# Fitting a nanobody to a response regulator

A cysteine in a surface loop marks this site on the target, a response regulator from Gammaproteobacteria. An aspartate sits beside it, and a leucine-rich helix ends just before the loop.

Target sequence: VLGHHISMRSWPGQGSVFSITLDRAQPMPSSLTQTVAMVNEKGSELQHLRVLCVDNEPDILVGMRDLLERWGCEVKTASDIHGSLKALEGQWIPDVILSDYRLDNGRTGLEVLQQCRLRLGDCFAGVIISADRNPDILDGIQSSGFRFMAKPIKPLKLRALLNSLS

Starting nanobody (VHH): QVQLVESGGGLVQAGGSLRLSCAASGFTVSRNVMGWYRQAPGKQRELVAAINEDGDTFYADFVKGRFTISRGNAKNTVYLQMNSLSVEDTAVYYCATVIRRRGGLGSDRYWGQGTQVTVSS

This is the structural model for those sequences.
Amino acid sequence: VLGHHISMRSWPGQGSVFSITLDRAQPMPSSLTQTVAMVNEKGSELQHLRVLCVDNEPDILVGMRDLLERWGCEVKTASDIHGSLKALEGQWIPDVILSDYRLDNGRTGLEVLQQCRLRLGDCFAGVIISADRNPDILDGIQSSGFRFMAKPIKPLKLRALLNSLS
Amino acid sequence: QVQLVESGGGLVQAGGSLRLSCAASGFTVSRNVMGWYRQAPGKQRELVAAINEDGDTFYADFVKGRFTISRGNAKNTVYLQMNSLSVEDTAVYYCATVIRRRGGLGSDRYWGQGTQVTVSS
């Protein structure tokens, strides 16, 4: 009964969500540490979920990897469309691809996801992450069959999204 | 059981052509993405061409219009027509697909055994 709401308030100082790591040289209270550990144990549904993260900002990729790996995900990262497609050339198949919408040189995460779909078919879920609220952009994402998540990224919302996809 | 069996490889002179076939069983090629990959000795396996369930195709940049992927849905088979072959095309060619697991999470990649293509100058 009480377990579902415990994790909703585990992120103090959540006004700056582009850093997914809460490590700001502040020790976590022991009750929060226990809550995070319990959520991690109960959240074993994300164990072994394969996630490809695409973002042109290295600090974002580091934070996303750290968070997702704490949840048990296998994570690869890429900074552009070329790196994304190179990640698909091996045996490793992502279950989910999370891409920032605006990448370098006018390229978009929508382009990345469309190219991934040509290689993987329907075997992955694509999510665009953006601060942009332009309705034409959102309509393009939805009409392509991909999900959207607004920045700033909130860890509990990301976790809920990943659970709904797996 | 999912099985992919490649055939049609062999020795060919530069400038020649080969047609590779990949006979599939245990799943329907028209409902899954199908790809041809190749691996030269000492190199990583690389995508050559793919075709998705809608019939959209892709080709790696090195193909440069020389190869065509297609499928024969009645025969549950995927083909790679390779024209204007050069020595750099020498490799083992593999057919592969990605299929969603039943009742579980994730997808599995399946590979054929490969067929050797050797292009002599």

Every structure and outcome here comes from computation, and nothing has been measured. Residues are numbered sequentially along each chain, not by an antibody scheme. Each design mutates the parent sequence, meaning the best binder so far.

## The cysteine loop and its surroundings

Design 1. The binder's R100, in CDR3, hydrogen-bonds to the backbone of target D122 and rests against C123. What does R100Y do?

Result: The design ranks far lower, with no reliable bound model. Tyrosine probably cannot reproduce the way arginine's flexible chain delivers a hydrogen-bond donor to the loop.

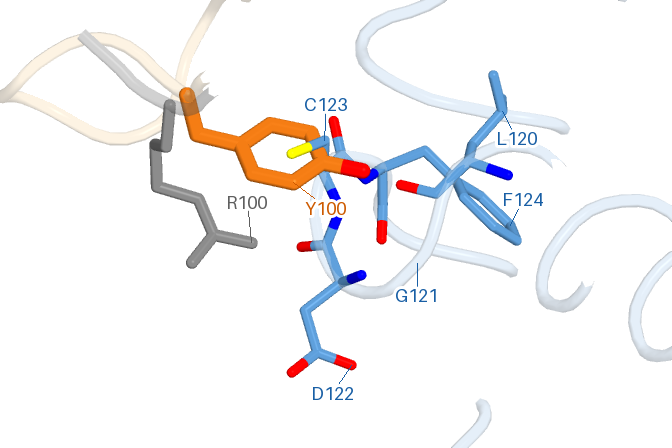
R100Y laid onto the parent's pose, with the old side chain gray, the new one orange, and target residues L120 to F124 blue. Here and below, any dashes link polar atoms that lie close in one sampled model; the text goes by what most predictions agree on, which may be fewer bonds.

Design 2. V33, in CDR1, sits against target R119, L120 and G121 at the end of the helix. How does the similarly shaped V33T fare?

Result: Predicted affinity falls sharply, and the binder's placement becomes uncertain. Threonine swaps a methyl for a hydroxyl, which may be costly to bury here without a partner.

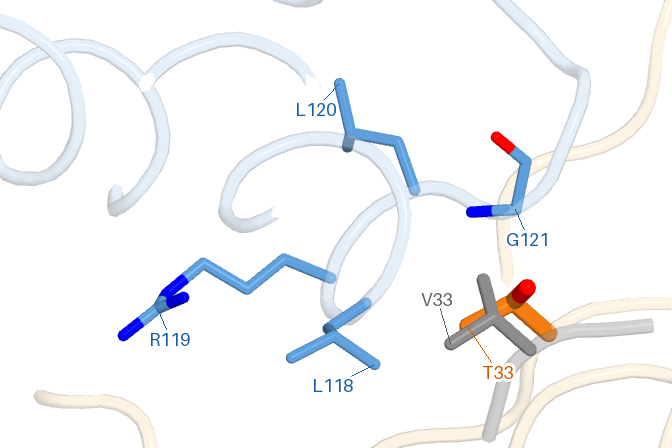
V33T beside target L118, R119, L120 and G121.

Design 3. L105, in CDR3, has no consistent contact with the target. Does L105T matter?

Result: The ranking is essentially unchanged, and the mutation is not kept. T105 touches target S166, apparently to little effect.

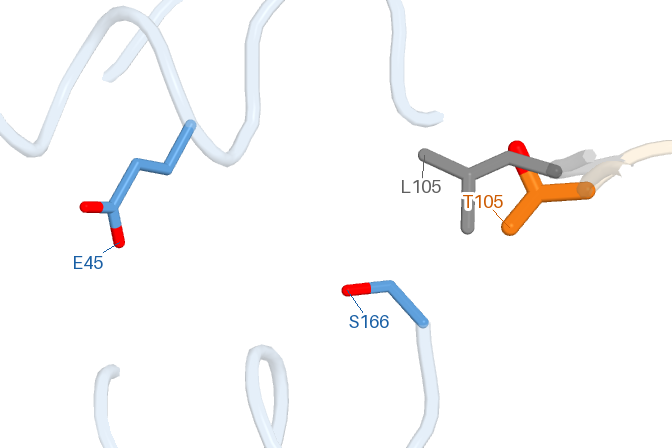
L105T with target E45 and S166.

Design 4. V33F puts an aromatic ring where valine meets target R119, L120 and G121. What follows?

Result: The calculation strongly disfavors it and finds no dependable binding geometry. The space against the helix end is probably too tight for a ring.

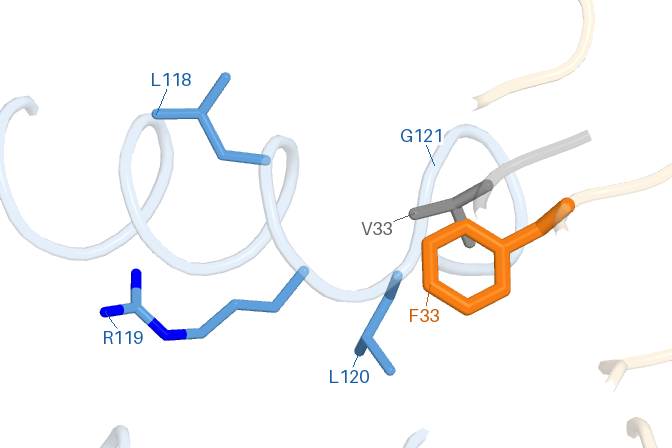
V33F next to target residues L118 to G121.

Design 5. R109, in CDR3, lies against target I93. What happens with R109S?

Result: It ranks far lower, and no convincing complex emerges. Arginine's long hydrocarbon stem can cover a nonpolar neighbor, and serine likely lacks the reach.

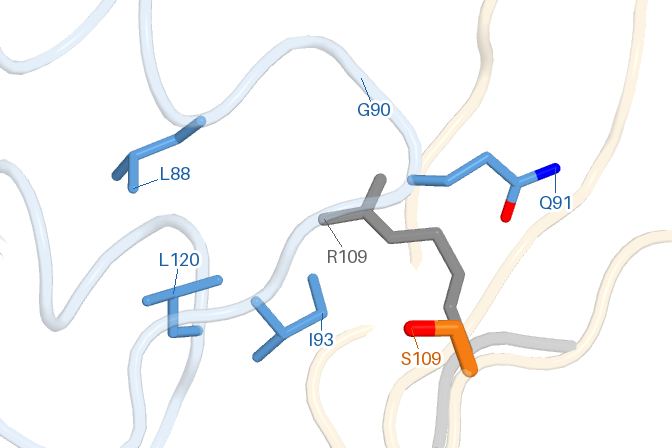
R109S laid onto the parent's pose, near target L88, G90, Q91 and I93.

Design 6. R100F offers a nonpolar ring in place of the arginine that meets target D122 and C123. How does it compare?

Result: Predicted affinity falls steeply, with no trustworthy pose. Phenylalanine has no side-chain donor, so losing the bond to the target backbone is a plausible cause, as is losing the positive charge.

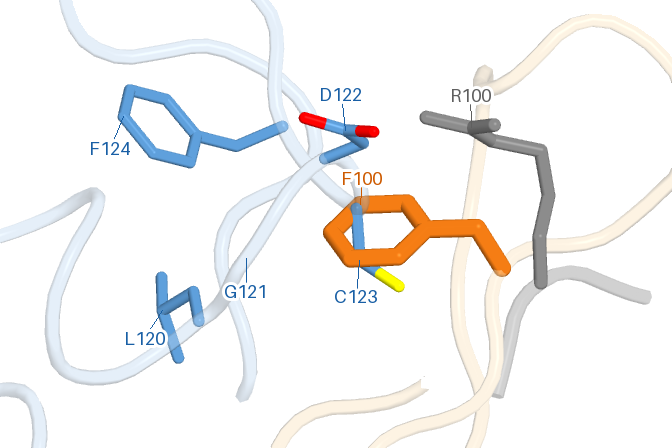
R100F superimposed on the parent's pose, with target D122, C123 and their neighbors.

## CDR2 and the loops facing CDR3

Design 7. T57, in CDR2, makes no lasting contact with the target. What is the effect of T57I?

Result: The design ranks higher and becomes the parent sequence. I57 still has no steady partner. Elsewhere, binder R109 gains a hydrogen bond to the backbone of target G90, and its own backbone bonds to target Q91, while binder D54 comes near the like-charged target D122. The effect may be indirect, since the contacts do not explain how isoleucine produces it.

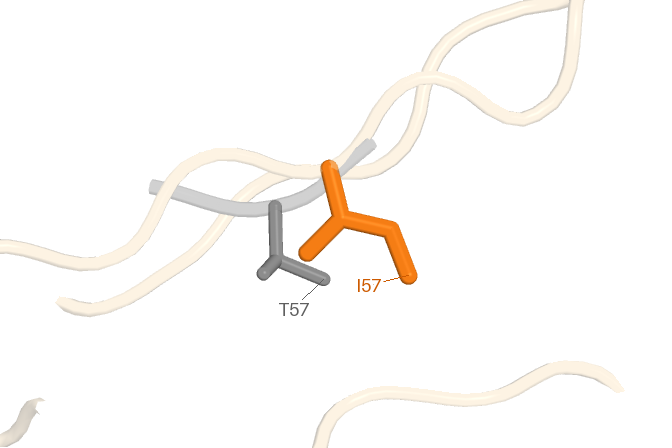
T57I, with no target residue near enough to draw.

Design 8. G106, in CDR3, hydrogen-bonds through its backbone to target D95. What does adding a side chain with G106L do?

Result: Predicted affinity falls. L106 leans on target D95 without the hydrogen bond, and binder L105 picks up target L165. Glycine may allow a backbone shape that is worth more than the added packing.

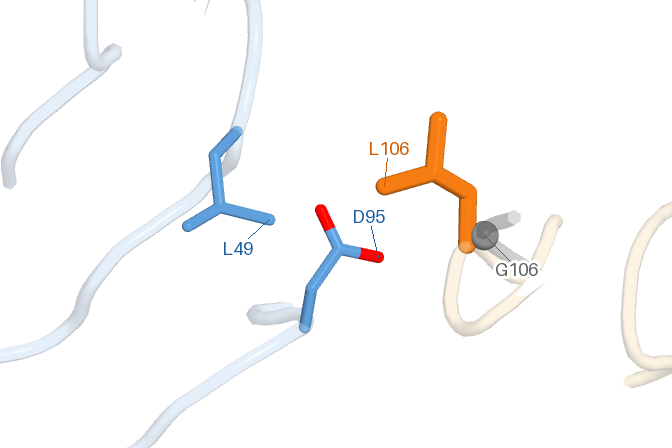
G106L near target L49 and D95, with the old binder laid onto the new pose.

Design 9. V33 meets target R119 to G121, V98 in CDR3 meets target I93 and C123, and S107 also touches that cysteine. How does V33Q/V98H/S107R fare?

Result: The combination is heavily disfavored by the calculation, which cannot place the binder reliably. Larger polar groups may crowd this mostly nonpolar patch, but no single mutation can be blamed.

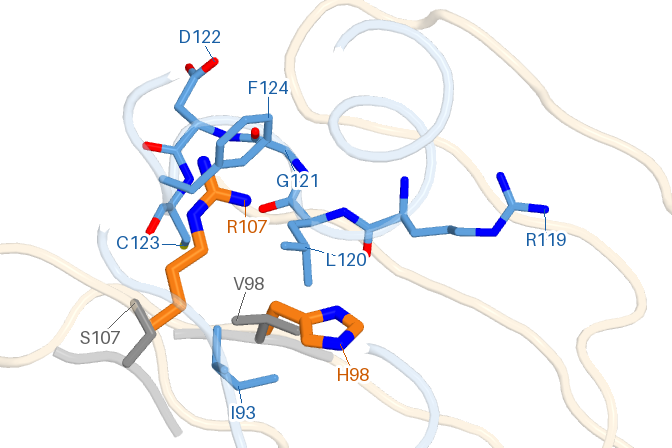
V98H/S107R laid onto the parent's pose, with target I93 and R119 to F124.

Design 10. R100L puts a branched aliphatic chain where arginine bonds to the backbone of target D122 and covers C123. Where does it rank?

Result: Far lower, without a credible bound pose. Tyrosine, phenylalanine and leucine all fare alike, suggesting that packing cannot substitute for arginine's charged, hydrogen-bonding tip.

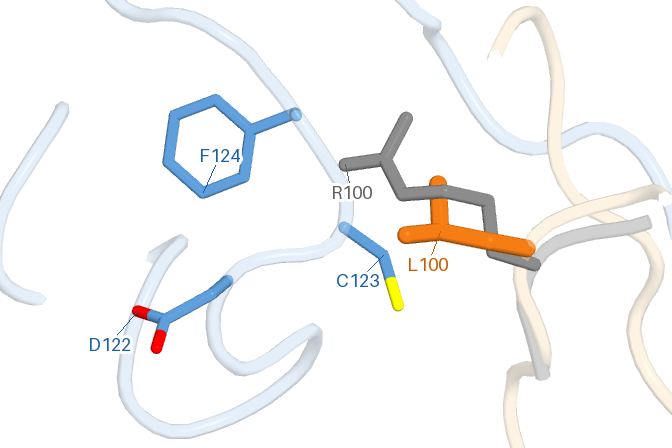
R100L beside target D122, C123 and F124.

Design 11. E53, in CDR2, touches target G121 and D122, bonding to the latter's backbone despite their shared negative charge. I99 grazes target C123, while R109 hydrogen-bonds with target L88, G90 and Q91 and covers I93. What does E53R/I99L/R109D do?

Result: Predicted affinity falls a long way, and the complex is poorly defined. Losing R109 could be enough, judging from design 5, though the mutations are not separated here.

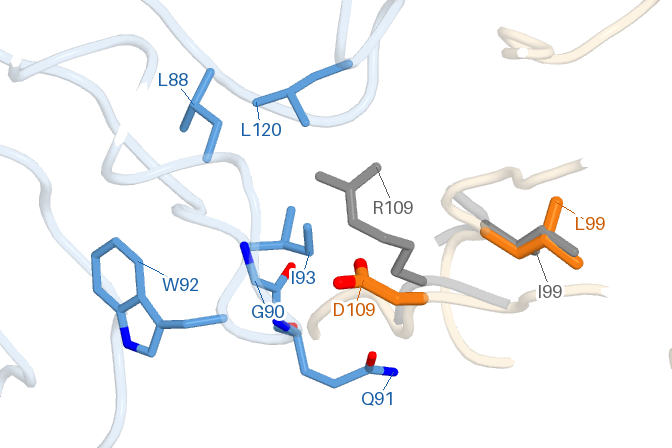
I99L/R109D laid onto the parent's pose, near target L88, G90, Q91 and I93.

Design 12. In the current parent sequence, L105 touches target S166. What comes of L105R?

Result: The calculation favors it, and it is carried forward with T57I. R105 hydrogen-bonds to the backbones of target E45 and Q47 and lies against L49 and D95. Arginine seems suited to reaching these carbonyls, and the nearby acidic residues may welcome its charge.

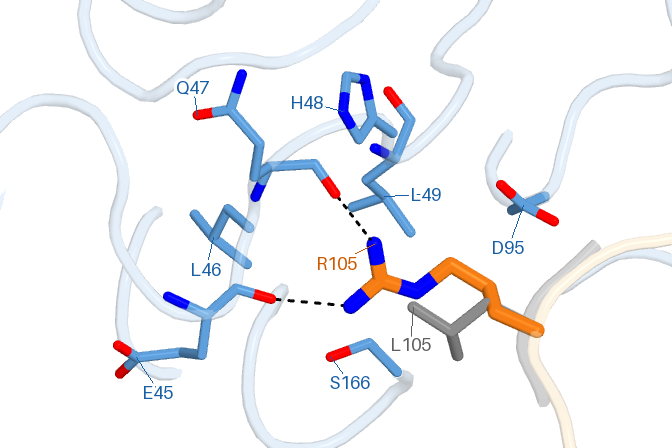
L105R with target E45 to L49, D95 and S166.

Design 13. S107 now rests against target I93 and C123. How does the more hydrophobic S107V compare?

Result: It ranks far lower. V107 keeps both neighbors and binder V98 gains target L120, but binder V33 loses target R119, and binder E53 loses both target G121 and its bond to the D122 backbone. The branched side chain may shift the binder enough to loosen CDR1 and CDR2.

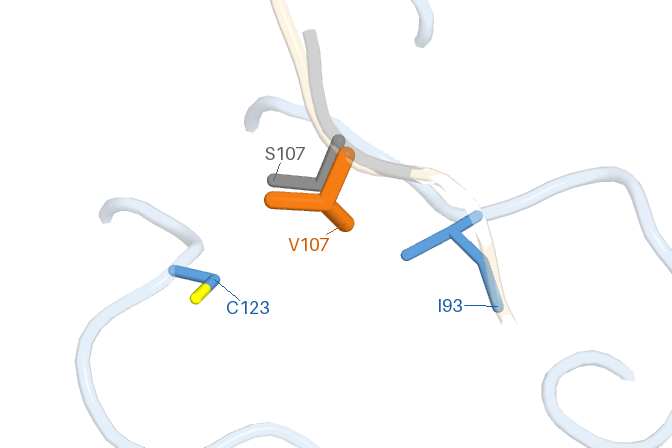
S107V against target I93 and C123.

## The helix end facing CDR1 and CDR2

Design 14. E53 contacts target G121 and D122, D56 in CDR2 brushes target L118, and R105 bonds to target E45 and Q47. What is the net effect of E53T/D56Y/R105G?

Result: Predicted affinity holds about level, and the parent sequence stays. T53 only skims target D122, Y56 settles against target L118, and G105 has no steady partner. Binder V98 gains target L120, binder V33 and F58 lose target R119, and binder D54 is no longer near target D122. Reduced repulsion and new packing may offset the lost arginine.

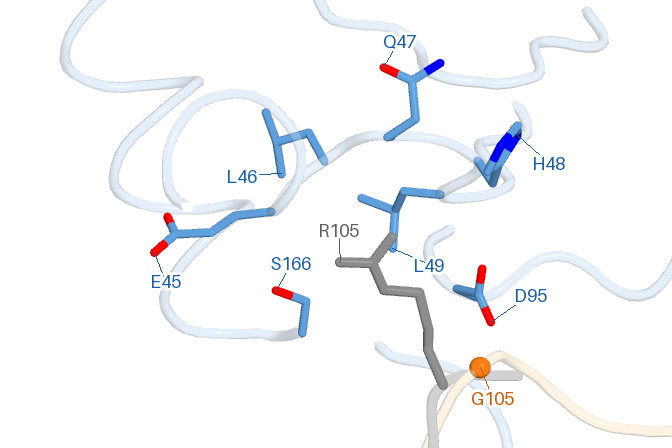
R105G with target E45 to L49, D95 and S166.

Design 15. F58, in CDR2, lies across target L118 and R119. What does the hydroxyl of F58Y change?

Result: The design ranks about the same and is not kept. Y58 retains both contacts and adds a hydrogen bond to target R119, which perhaps only replaces bonds to water.

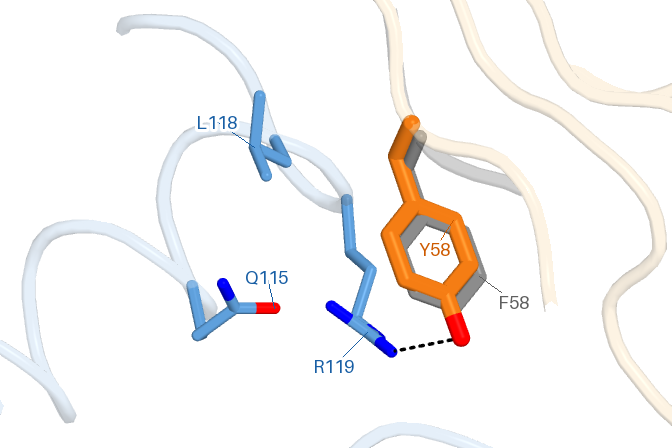
F58Y beside target Q115, L118 and R119.

Design 16. V33 touches target R119 to G121, N52 in CDR2 lightly contacts target R117, L118 and G121, and R109 engages target L88, G90, Q91 and I93. How does V33L/N52D/R109S fare?

Result: It is strongly disfavored by the calculation, leaving no dependable pose. R109S did the same alone in an earlier parent sequence, so little can be concluded about the other mutations.

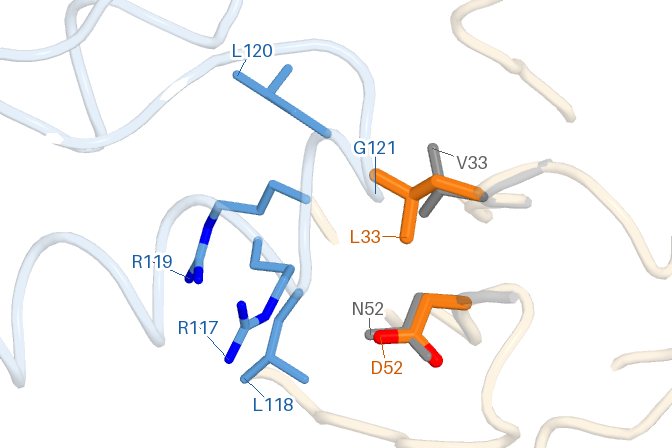
V33L/N52D laid onto the parent's pose, with target R117 to G121.

Design 17. V33 sits against target R119 to G121, E53 touches target G121 and bonds to the backbone of the like-charged D122, and I99 grazes target C123. What happens with V33A/E53Q/I99V?

Result: Predicted affinity rises, and all three mutations are kept. A33 touches only target L120, Q53 rests on target G121 and D122 without the backbone bond, and V99 still just brushes target C123. Binder F58 loses target R119, and binder D54 is no longer close to target D122. Relief of charge repulsion is a plausible reason, although no mutation is tested alone.

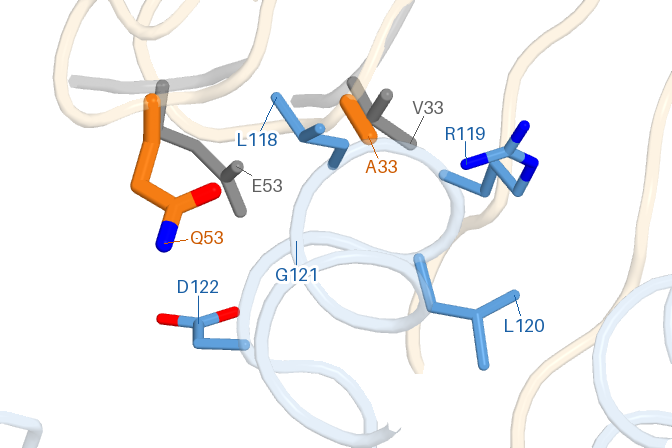
V33A/E53Q beside target residues L118 to D122.

## The whole interface

Design 17 is the best overall. It carries V33A/E53Q/T57I/I99V/L105R, ranks far higher than the starting nanobody, and has a confidently predicted interface.

Final sequence: QVQLVESGGGLVQAGGSLRLSCAASGFTVSRNAMGWYRQAPGKQRELVAAINQDGDIFYADFVKGRFTISRGNAKNTVYLQMNSLSVEDTAVYYCATVVRRRGGRGSDRYWGQGTQVTVSS

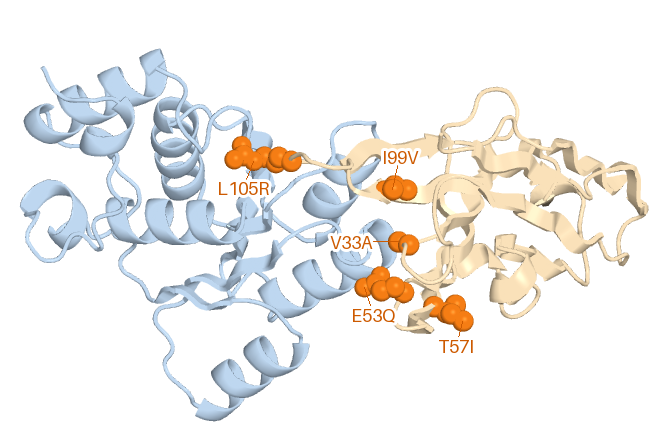
The final complex, with the target pale blue, the binder pale orange, and side chains that differ from the start as orange spheres.

The predictions favor a CDR3 whose arginines reach the target's backbone: R100 to D122, R109 to L88 and G90, and R105 to E45 and Q47. Every design that replaces binder R100 or R109 ranks far lower, whereas position 105 is more forgiving. Among these arginines, the binder's compact V98 and S107 cover target I93 and C123, and glycine is preferred to leucine at 106.

At the helix end, the predictions favor a small nonpolar residue at binder position 33 and accept either phenylalanine or tyrosine at 58 against target L118. Isoleucine is favored at binder position 57 without direct contact, and a neutral residue at 53 appears to suit target D122, though that evidence comes from combined mutations. The changes to avoid in the binder are a polar or bulky residue at 33, added bulk at 106 or 107, and the loss of arginine at 100 or 109.